The target is a metal-dependent transcriptional regulator from Natrialbaceae.

Target sequence: MTDASQYLLVCYLAAEDGAESVSPGYVADELDRSPAVATETLQRLAEEGYLTYEPYDGATLTASGRETAAELYESYAVLATFFRDILELEDPEREAMALAGSVSTLVTERVADTLLETEDADSVDVPARQSTTENR

Starting minibinder sequence: QRFRFFADPGRDRELYDASGDAQFAYRTYRRLRRRARRSSSRRSVRRVIAKLYRAFPDDPEARRFVDLLRRAL

This is the structural model for those sequences.
Amino acid sequence: MTDASQYLLVCYLAAEDGAESVSPGYVADELDRSPAVATETLQRLAEEGYLTYEPYDGATLTASGRETAAELYESYAVLATFFRDILELEDPEREAMALAGSVSTLVTERVADTLLETEDADSVDVPARQSTTENR
Amino acid sequence: QRFRFFADPGRDRELYDASGDAQFAYRTYRRLRRRARRSSSRRSVRRVIAKLYRAFPDDPEARRFVDLLRRAL
Repeated sequence: MTDASQYLLVCYLAAEDGAESVSPGYVADELDRSPAVATETLQRLAEEGYLTYEPYDGATLTASGRETAAELYESYAVLATFFRDILELEDPEREAMALAGSVSTLVTERVADTLLETEDADSVDVPARQSTTENR
Repeated sequence: QRFRFFADPGRDRELYDASGDAQFAYRTYRRLRRRARRSSSRRSVRRVIAKLYRAFPDDPEARRFVDLLRRAL
């Protein structure tokens, strides 16, 4: 995993917020990169099939790029939740973005299974209201 | 910022090469240590570290991460 992971994540998060595409300027600002580096990286990712990129229309994830970004997002979400809830960092999303794609899947899965699940267990994730399925 | 715990054994280069997992452990350690200095959070921090230790006893990468955290407290 490389710096490319962060670019794919930024595109993924923007799409989840309803954006149809992202500009190189937006990505540069989110990742604290120069606009020139952001443009070059988006062009390379487009050549690799992860996104489509046009200078005036911006970047949009392809199906392949979305699949890859969704996997990266799973790690990112675990890290962001851990940074927010356990470590109480001021900018947990930015810290998680810096490490997404670099932290092993094993570590992030263990964090989710042990630390975050246990914290949720204190609040009791009871699917008892699942009986609302009487709406059949 | 500073790599005091990872540099303590004189292995700055090893930590640098261990990258994402080691960086995660270092950031976690640094923050938990800072929280533990505030006495109102010390018990919560020790509980998190104890859970980390029990969750990863048999995975070499995870054990290294947890051992770094445990040495902090």

Nothing here rests on a binding measurement: every structure and effect is a computed prediction.

The first step introduced p.Gly20Tyr and p.Phe24Val into the binder's second helix, and predicted binding was reduced. Gly20 had only grazed target Ser102 and Val103, whereas Phe24 had nestled among the target's hydrophobic Leu79, Phe82, Phe83, Leu99, Val103, Val107 and Val111. The variant could not be placed reliably on the target. Valine may have underfilled this patch, or tyrosine may have crowded its edge. The starting design was kept.

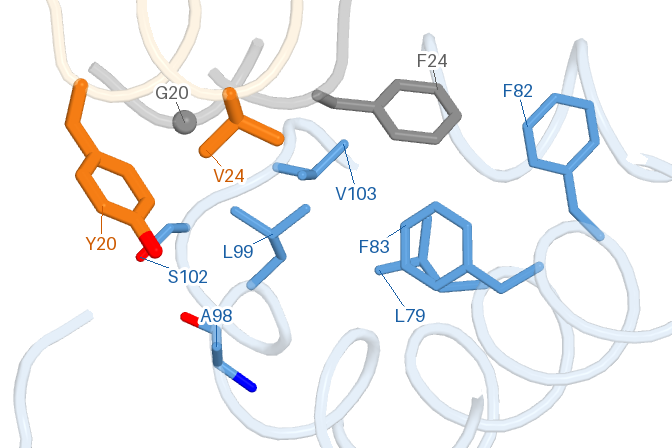
Mutations p.Phe24Val and p.Gly20Tyr laid onto the earlier pose, with old side chains gray, new ones orange, and target residues including Phe82, Leu99, Ser102 and Val103 blue. Throughout, dashed lines are the polar contacts of just the one model drawn; the discussion ignores those that don't recur across predictions.

Step 2 paired p.Gln23Glu with p.Leu32Ile and was predicted to be deleterious. Binder Gln23 had rested against target Leu99, and binder Leu32 against target Leu87. A charge beside leucine or a β-branched residue in the helix could have been costly, but no dependable model of the complex emerged. Both mutations were dropped.

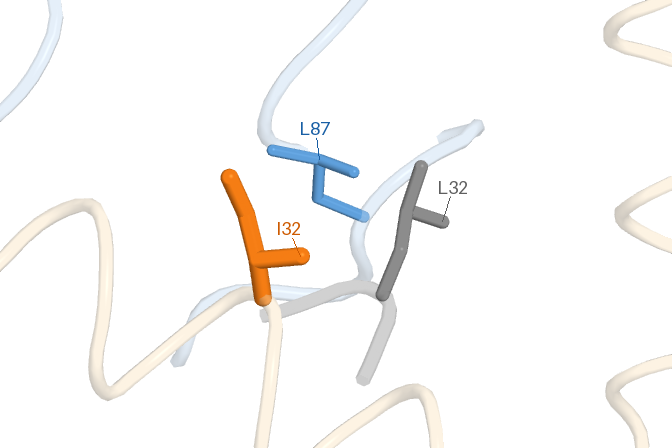
Mutation p.Leu32Ile beside target Leu87, overlaid on the earlier pose.

With p.Arg35Lys and p.Leu52Met in step 3, predicted binding was reduced. Binder Arg35 had hydrogen-bonded to the backbone of target Ile86 and formed a salt bridge with Glu88, while Leu52, in the binder's third helix, had touched target Leu115. Lysine keeps the charge but lacks arginine's forked hydrogen-bonding group, and methionine is more flexible than leucine. Either might have mattered, though the new contacts were uncertain. Neither was retained.

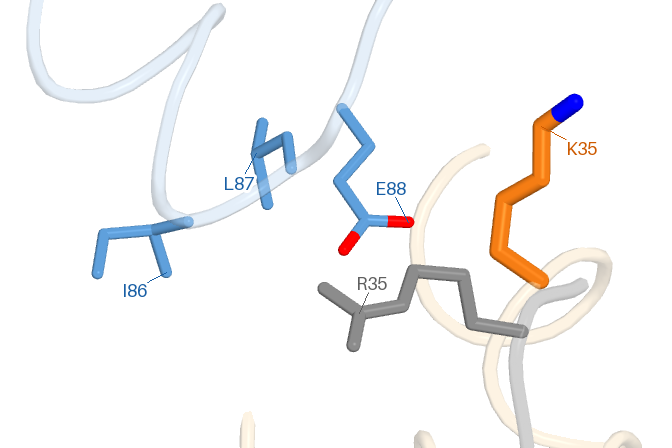
Mutation p.Arg35Lys near target Ile86, Leu87 and Glu88, overlaid on the earlier pose.

Step 4, p.Phe24Tyr with p.Arg35Glu, was predicted to be deleterious, so the starting design stood. The variant had no trustworthy bound arrangement. In the old one, it would have pushed a hydroxyl into the hydrophobic patch and set a negative charge against target Glu88, both plausible penalties.

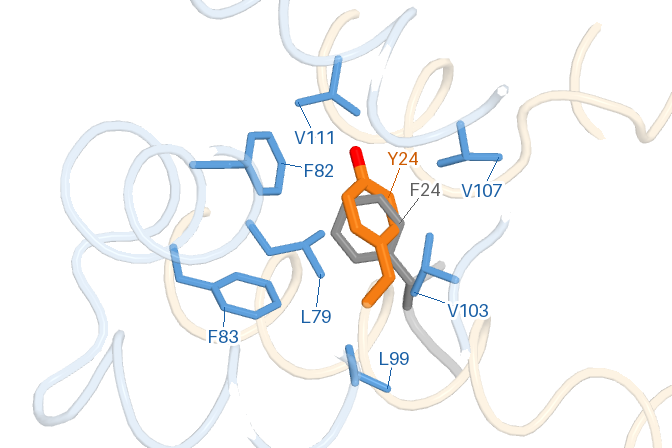
Mutation p.Phe24Tyr on the earlier pose, among target residues including Leu79, Phe82 and Phe83.

In step 5, p.Arg2Leu improved predicted binding. Arg2, in the binder's N-terminal loop, had made no lasting contact, whereas Leu2 leaned on target Val107 and the binder shifted its position. Extra nonpolar cover for Val107 may explain the gain, as may the shift. This became the best design so far.

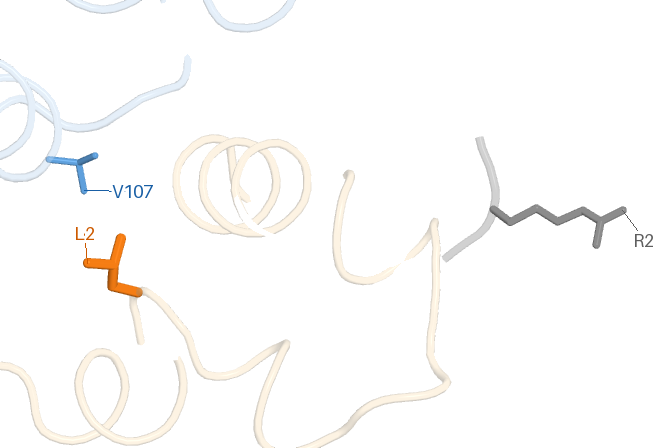
Mutation p.Arg2Leu beside target Val107, with the old binder laid onto the new pose.

Step 6 added p.Ala18Ile and p.Gln23Met, and predicted binding was greatly reduced. Binder Ala18 lay in a loop without a persistent partner, and Gln23 had lain against target Leu99. With no reliable placement for the variant, the contacts did not explain so large a loss. The pair was discarded.

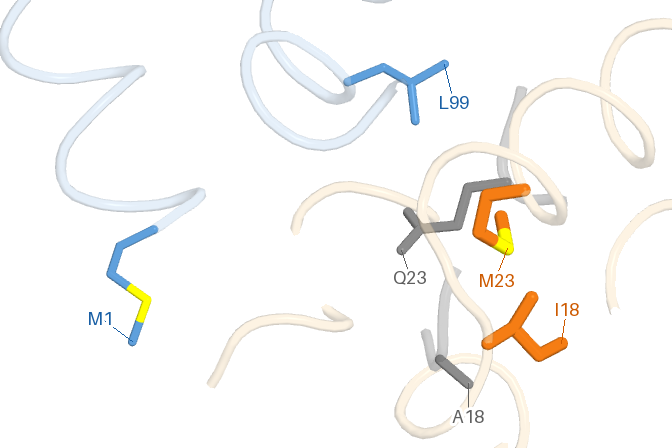
Mutations p.Gln23Met and p.Ala18Ile with target Met1 and Leu99.

The single mutation p.Phe24Leu, in step 7, was predicted to be strongly deleterious. The binder's ring had contacted target Leu79, Phe82, Phe83, Leu99, Val107 and Val111, and where leucine would sit was unclear. In this background, the smaller side chain probably left the patch underfilled. The best design so far kept Phe24.

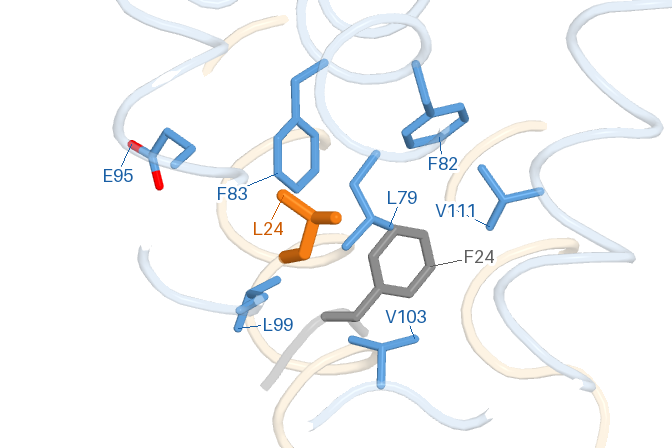
Mutation p.Phe24Leu on the earlier pose, with target residues including Phe82, Phe83 and Leu99.

Step 8 combined p.Arg47Lys and p.Phe56Ile, which sharply reduced predicted binding. Binder Arg47 had no stable target contact, while Phe56, just beyond the third helix, had rested on target Arg110. Losing an aromatic face against arginine is a possible cause, but the mutations were not separated and the new geometry was unresolved. Both were set aside.

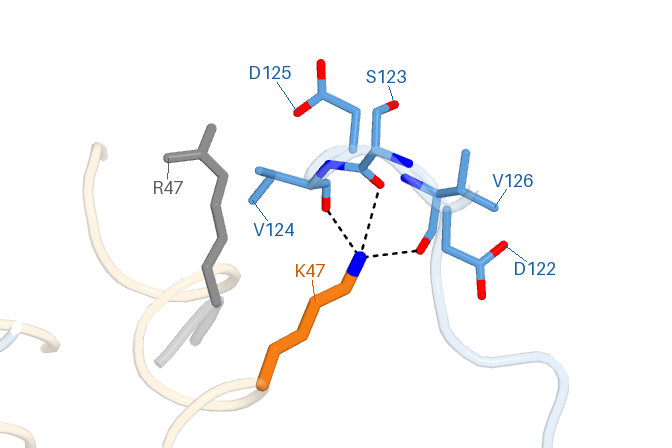
Mutation p.Arg47Lys with target residues Asp122 to Val126.

In step 9, p.Phe24Leu together with p.Thr28Ile was predicted to be beneficial. Binder Leu24 held target Leu79, Phe83, Leu99 and Val103, giving up the ring's contacts with Phe82, Val107 and Val111. One helical turn along, Thr28 had touched target Phe82 and Leu87, and Ile28 kept the Phe82 contact. Only p.Thr28Ile distinguished this variant from step 7, so it accounted for the rescue of Leu24, perhaps by giving Phe82 a fully nonpolar partner once the ring was gone. A mutation's effect can thus depend on its neighbors. Both were carried forward.

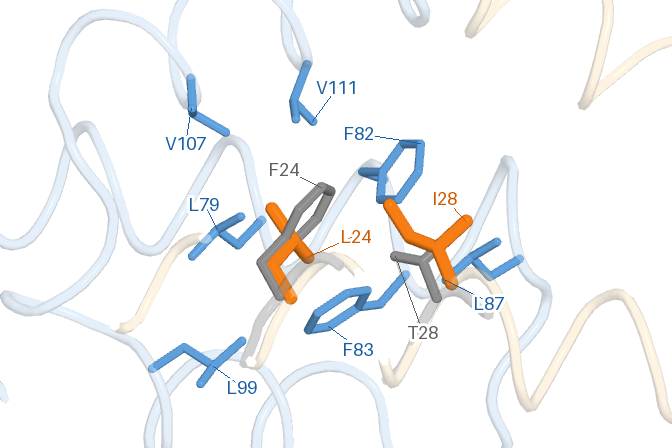
Mutations p.Phe24Leu and p.Thr28Ile with target residues including Leu79, Phe82, Phe83 and Leu87.

Step 10 placed p.Val48Ile and p.Ala55Val in the third helix, and predicted binding was improved. Ile48 met target Ile86 as valine had. Ala55 had touched only target Arg110, but Val55 also reached Val111, Thr114 and Leu115. Binder Lys51, Arg54 and Pro57 gained packing against target Leu115, Thr114 and Arg110, respectively. Meanwhile, binder Gly20 lost a backbone hydrogen bond with target Ser102, Leu52 its contact with target Phe82, and Arg54 a salt bridge with target Glu117. Broader packing apparently outweighed these losses, though neither mutation was tested alone. Both joined the best design so far.

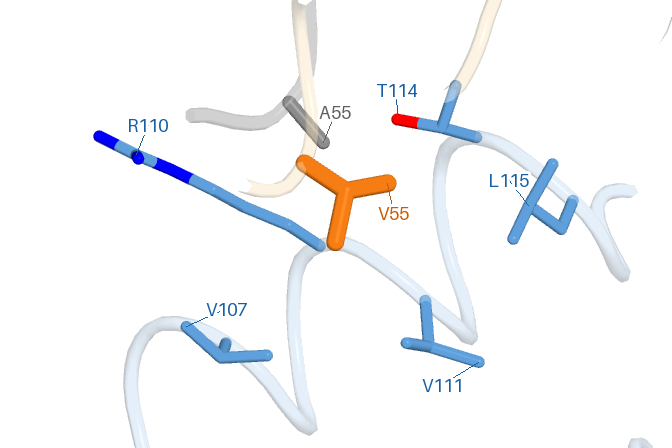
Mutation p.Ala55Val near target Arg110, Val111, Thr114 and Leu115, with the old binder laid onto the new pose.

Step 11 tried p.Val55Trp, which was predicted to be deleterious. Tryptophan reached target Phe82 and hydrogen-bonded to Thr114, but lost Leu115, and the binder moved. Binder Arg54 traded packing on target Thr114 for polar bonds to Arg110 and Glu117. Binder Arg35 lost its hydrogen bond to the backbone of target Leu87, and Lys51 left target Leu115. The bulky ring seemingly disturbed more than it added, so Val55 stayed.

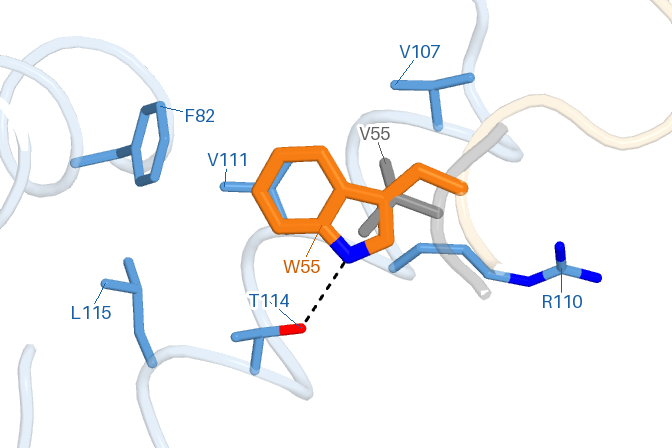
Mutation p.Val55Trp with target residues including Phe82, Arg110, Thr114 and Leu115.

After p.Ile28Thr and p.Arg54Ile in step 12, predicted binding was greatly reduced. Binder Ile28 had covered target Phe82, and Arg54 had touched target Thr114. No convincing complex was obtained. The reversion recreated the Leu24 and Thr28 pairing of step 7, consistent with leucine needing support from Ile28, although p.Arg54Ile may have contributed. The variant was dropped.

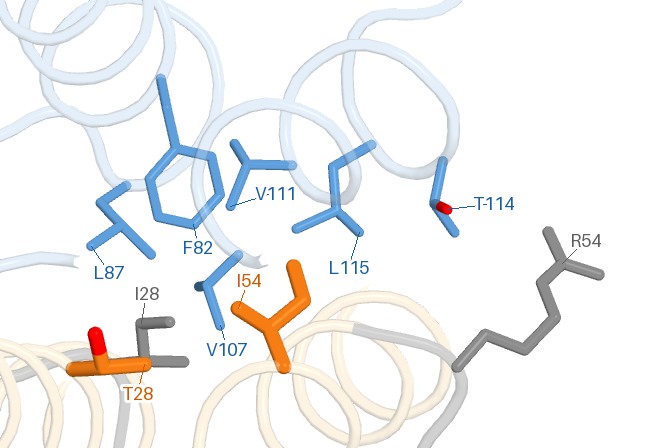
Mutations p.Arg54Ile and p.Ile28Thr on the earlier pose, with target residues including Phe82 and Thr114.

Step 13 brought p.Arg31Lys and p.Val55Asn, a pair predicted to be highly deleterious. Binder Arg31 had hydrogen-bonded to the backbone of target Leu87 and Glu88 while lying against Leu87 and Leu89. Lysine may not have bridged those backbone groups, and polar asparagine may have suited target Val111 and Leu115 less well than Val55 did. The variant's placement was uncertain, and neither mutation was kept.

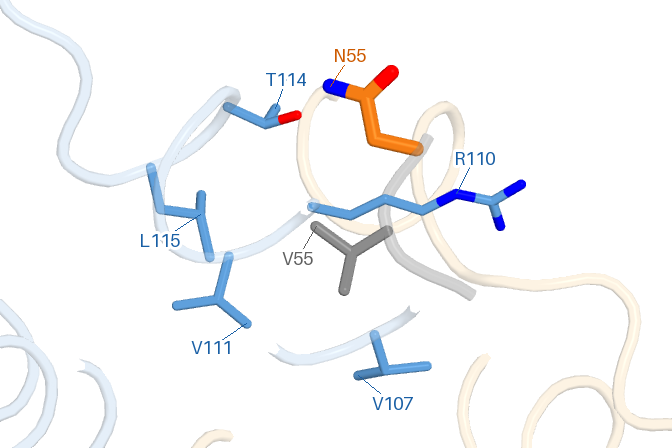
Mutation p.Val55Asn near target Arg110, Val111, Thr114 and Leu115, overlaid on the earlier pose.

In step 14, p.Leu24Tyr and p.Lys51Tyr markedly reduced predicted binding. Binder Leu24 had occupied the hydrophobic patch, and Lys51 had lain along target Thr114 and Leu115. As in step 4, no clear binding mode emerged, and burying a hydroxyl at position 24 was a possible cost, although tyrosine was never tried there alone. The best design so far remained in place.

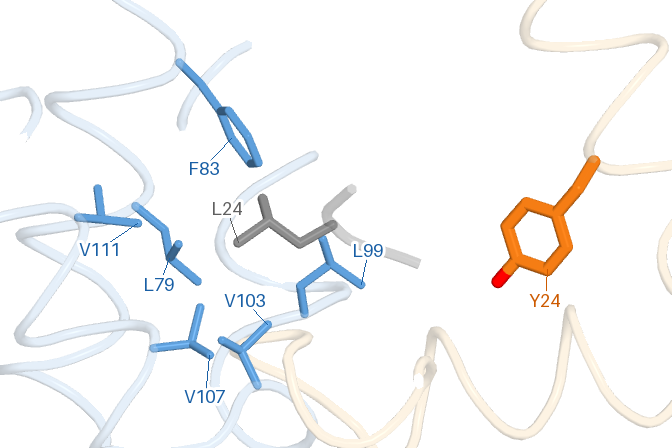
Mutation p.Leu24Tyr on the earlier pose, with target residues including Leu79, Phe83 and Val103.

Step 15 made the single mutation p.Leu24Ile, and it was predicted to be strongly deleterious. Leucine had fitted against target Leu79, Phe83, Leu99 and Val103, whereas its isomer gave no credible fit. Since the two share size and hydrophobicity, shape was the likely cause: isoleucine branches closer to the backbone. Leu24 was retained.

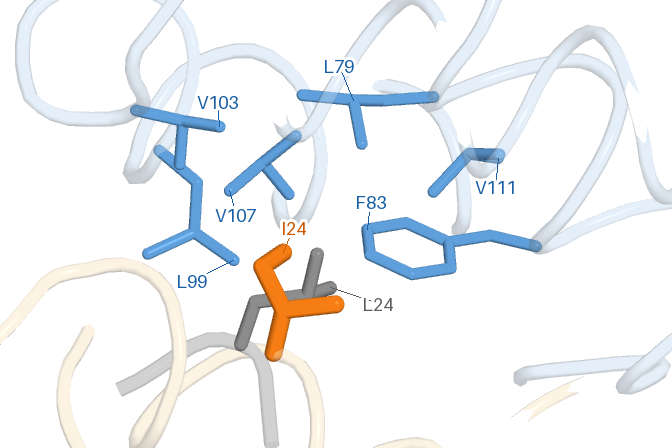
Mutation p.Leu24Ile with target residues including Leu79, Phe83, Leu99 and Val103.

With p.Phe5Gly and p.Ala22Val in step 16, predicted binding was improved. Neither position, in the binder's N-terminal loop and second helix respectively, touched the target consistently before or after, and binder Val55 lost its contact with target Thr114. The contacts did not explain the gain. Both mutations were kept.

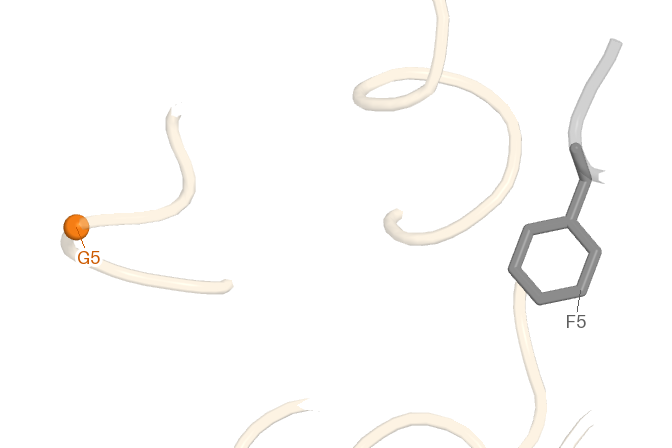
Mutation p.Phe5Gly, with the old binder laid onto the new pose and no target residue near enough to draw.

The best design overall carried p.Arg2Leu, p.Phe5Gly, p.Ala22Val, p.Phe24Leu, p.Thr28Ile, p.Val48Ile and p.Ala55Val. Its predicted binding was greatly improved over the start, and its interface was modelled with confidence.

Final sequence: QLFRGFADPGRDRELYDASGDVQLAYRIYRRLRRRARRSSSRRSVRRIIAKLYRVFPDDPEARRFVDLLRRAL

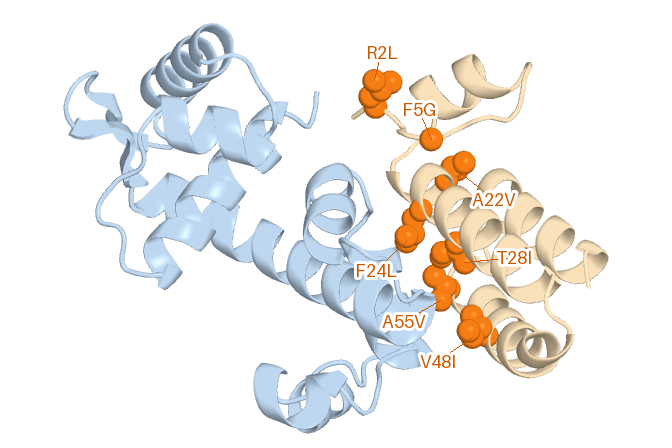
The whole final complex, with the target pale blue, the binder pale orange and side chains that differ from the start as orange spheres.

Against this target, the predictions favored a closely fitted hydrophobic center. Binder Leu24 met target Leu79, Phe83, Leu99 and Val103, and was favored only alongside Ile28, which covered target Phe82. Binder Leu32 and Ile48 extended the nonpolar surface to target Leu87 and Ile86. Position 55 suited a compact hydrophobic residue such as valine against target Arg110 and Val111, with binder Lys51, Arg54, Phe56 and Pro57 lining the same target helix. Leucine was also favored at position 2, although its contact with target Val107 did not persist in the final model.

Around that center, the favored design kept its polar anchors: binder Asp21 hydrogen-bonded to target Ser104, Arg27 paired with target Glu95, and Arg31 and Arg35 held the target backbone from Ile86 to Glu88, with Arg35 also forming a salt bridge to Glu88. Asp21 and Arg27 were never varied.

The predictions argued against isoleucine at position 24, Leu24 combined with Thr28, and tryptophan at 55. Less certainly, because these came in paired mutations, they disfavored valine or tyrosine at 24, asparagine at 55, and replacing Gln23, Arg31, Arg35 or Phe56.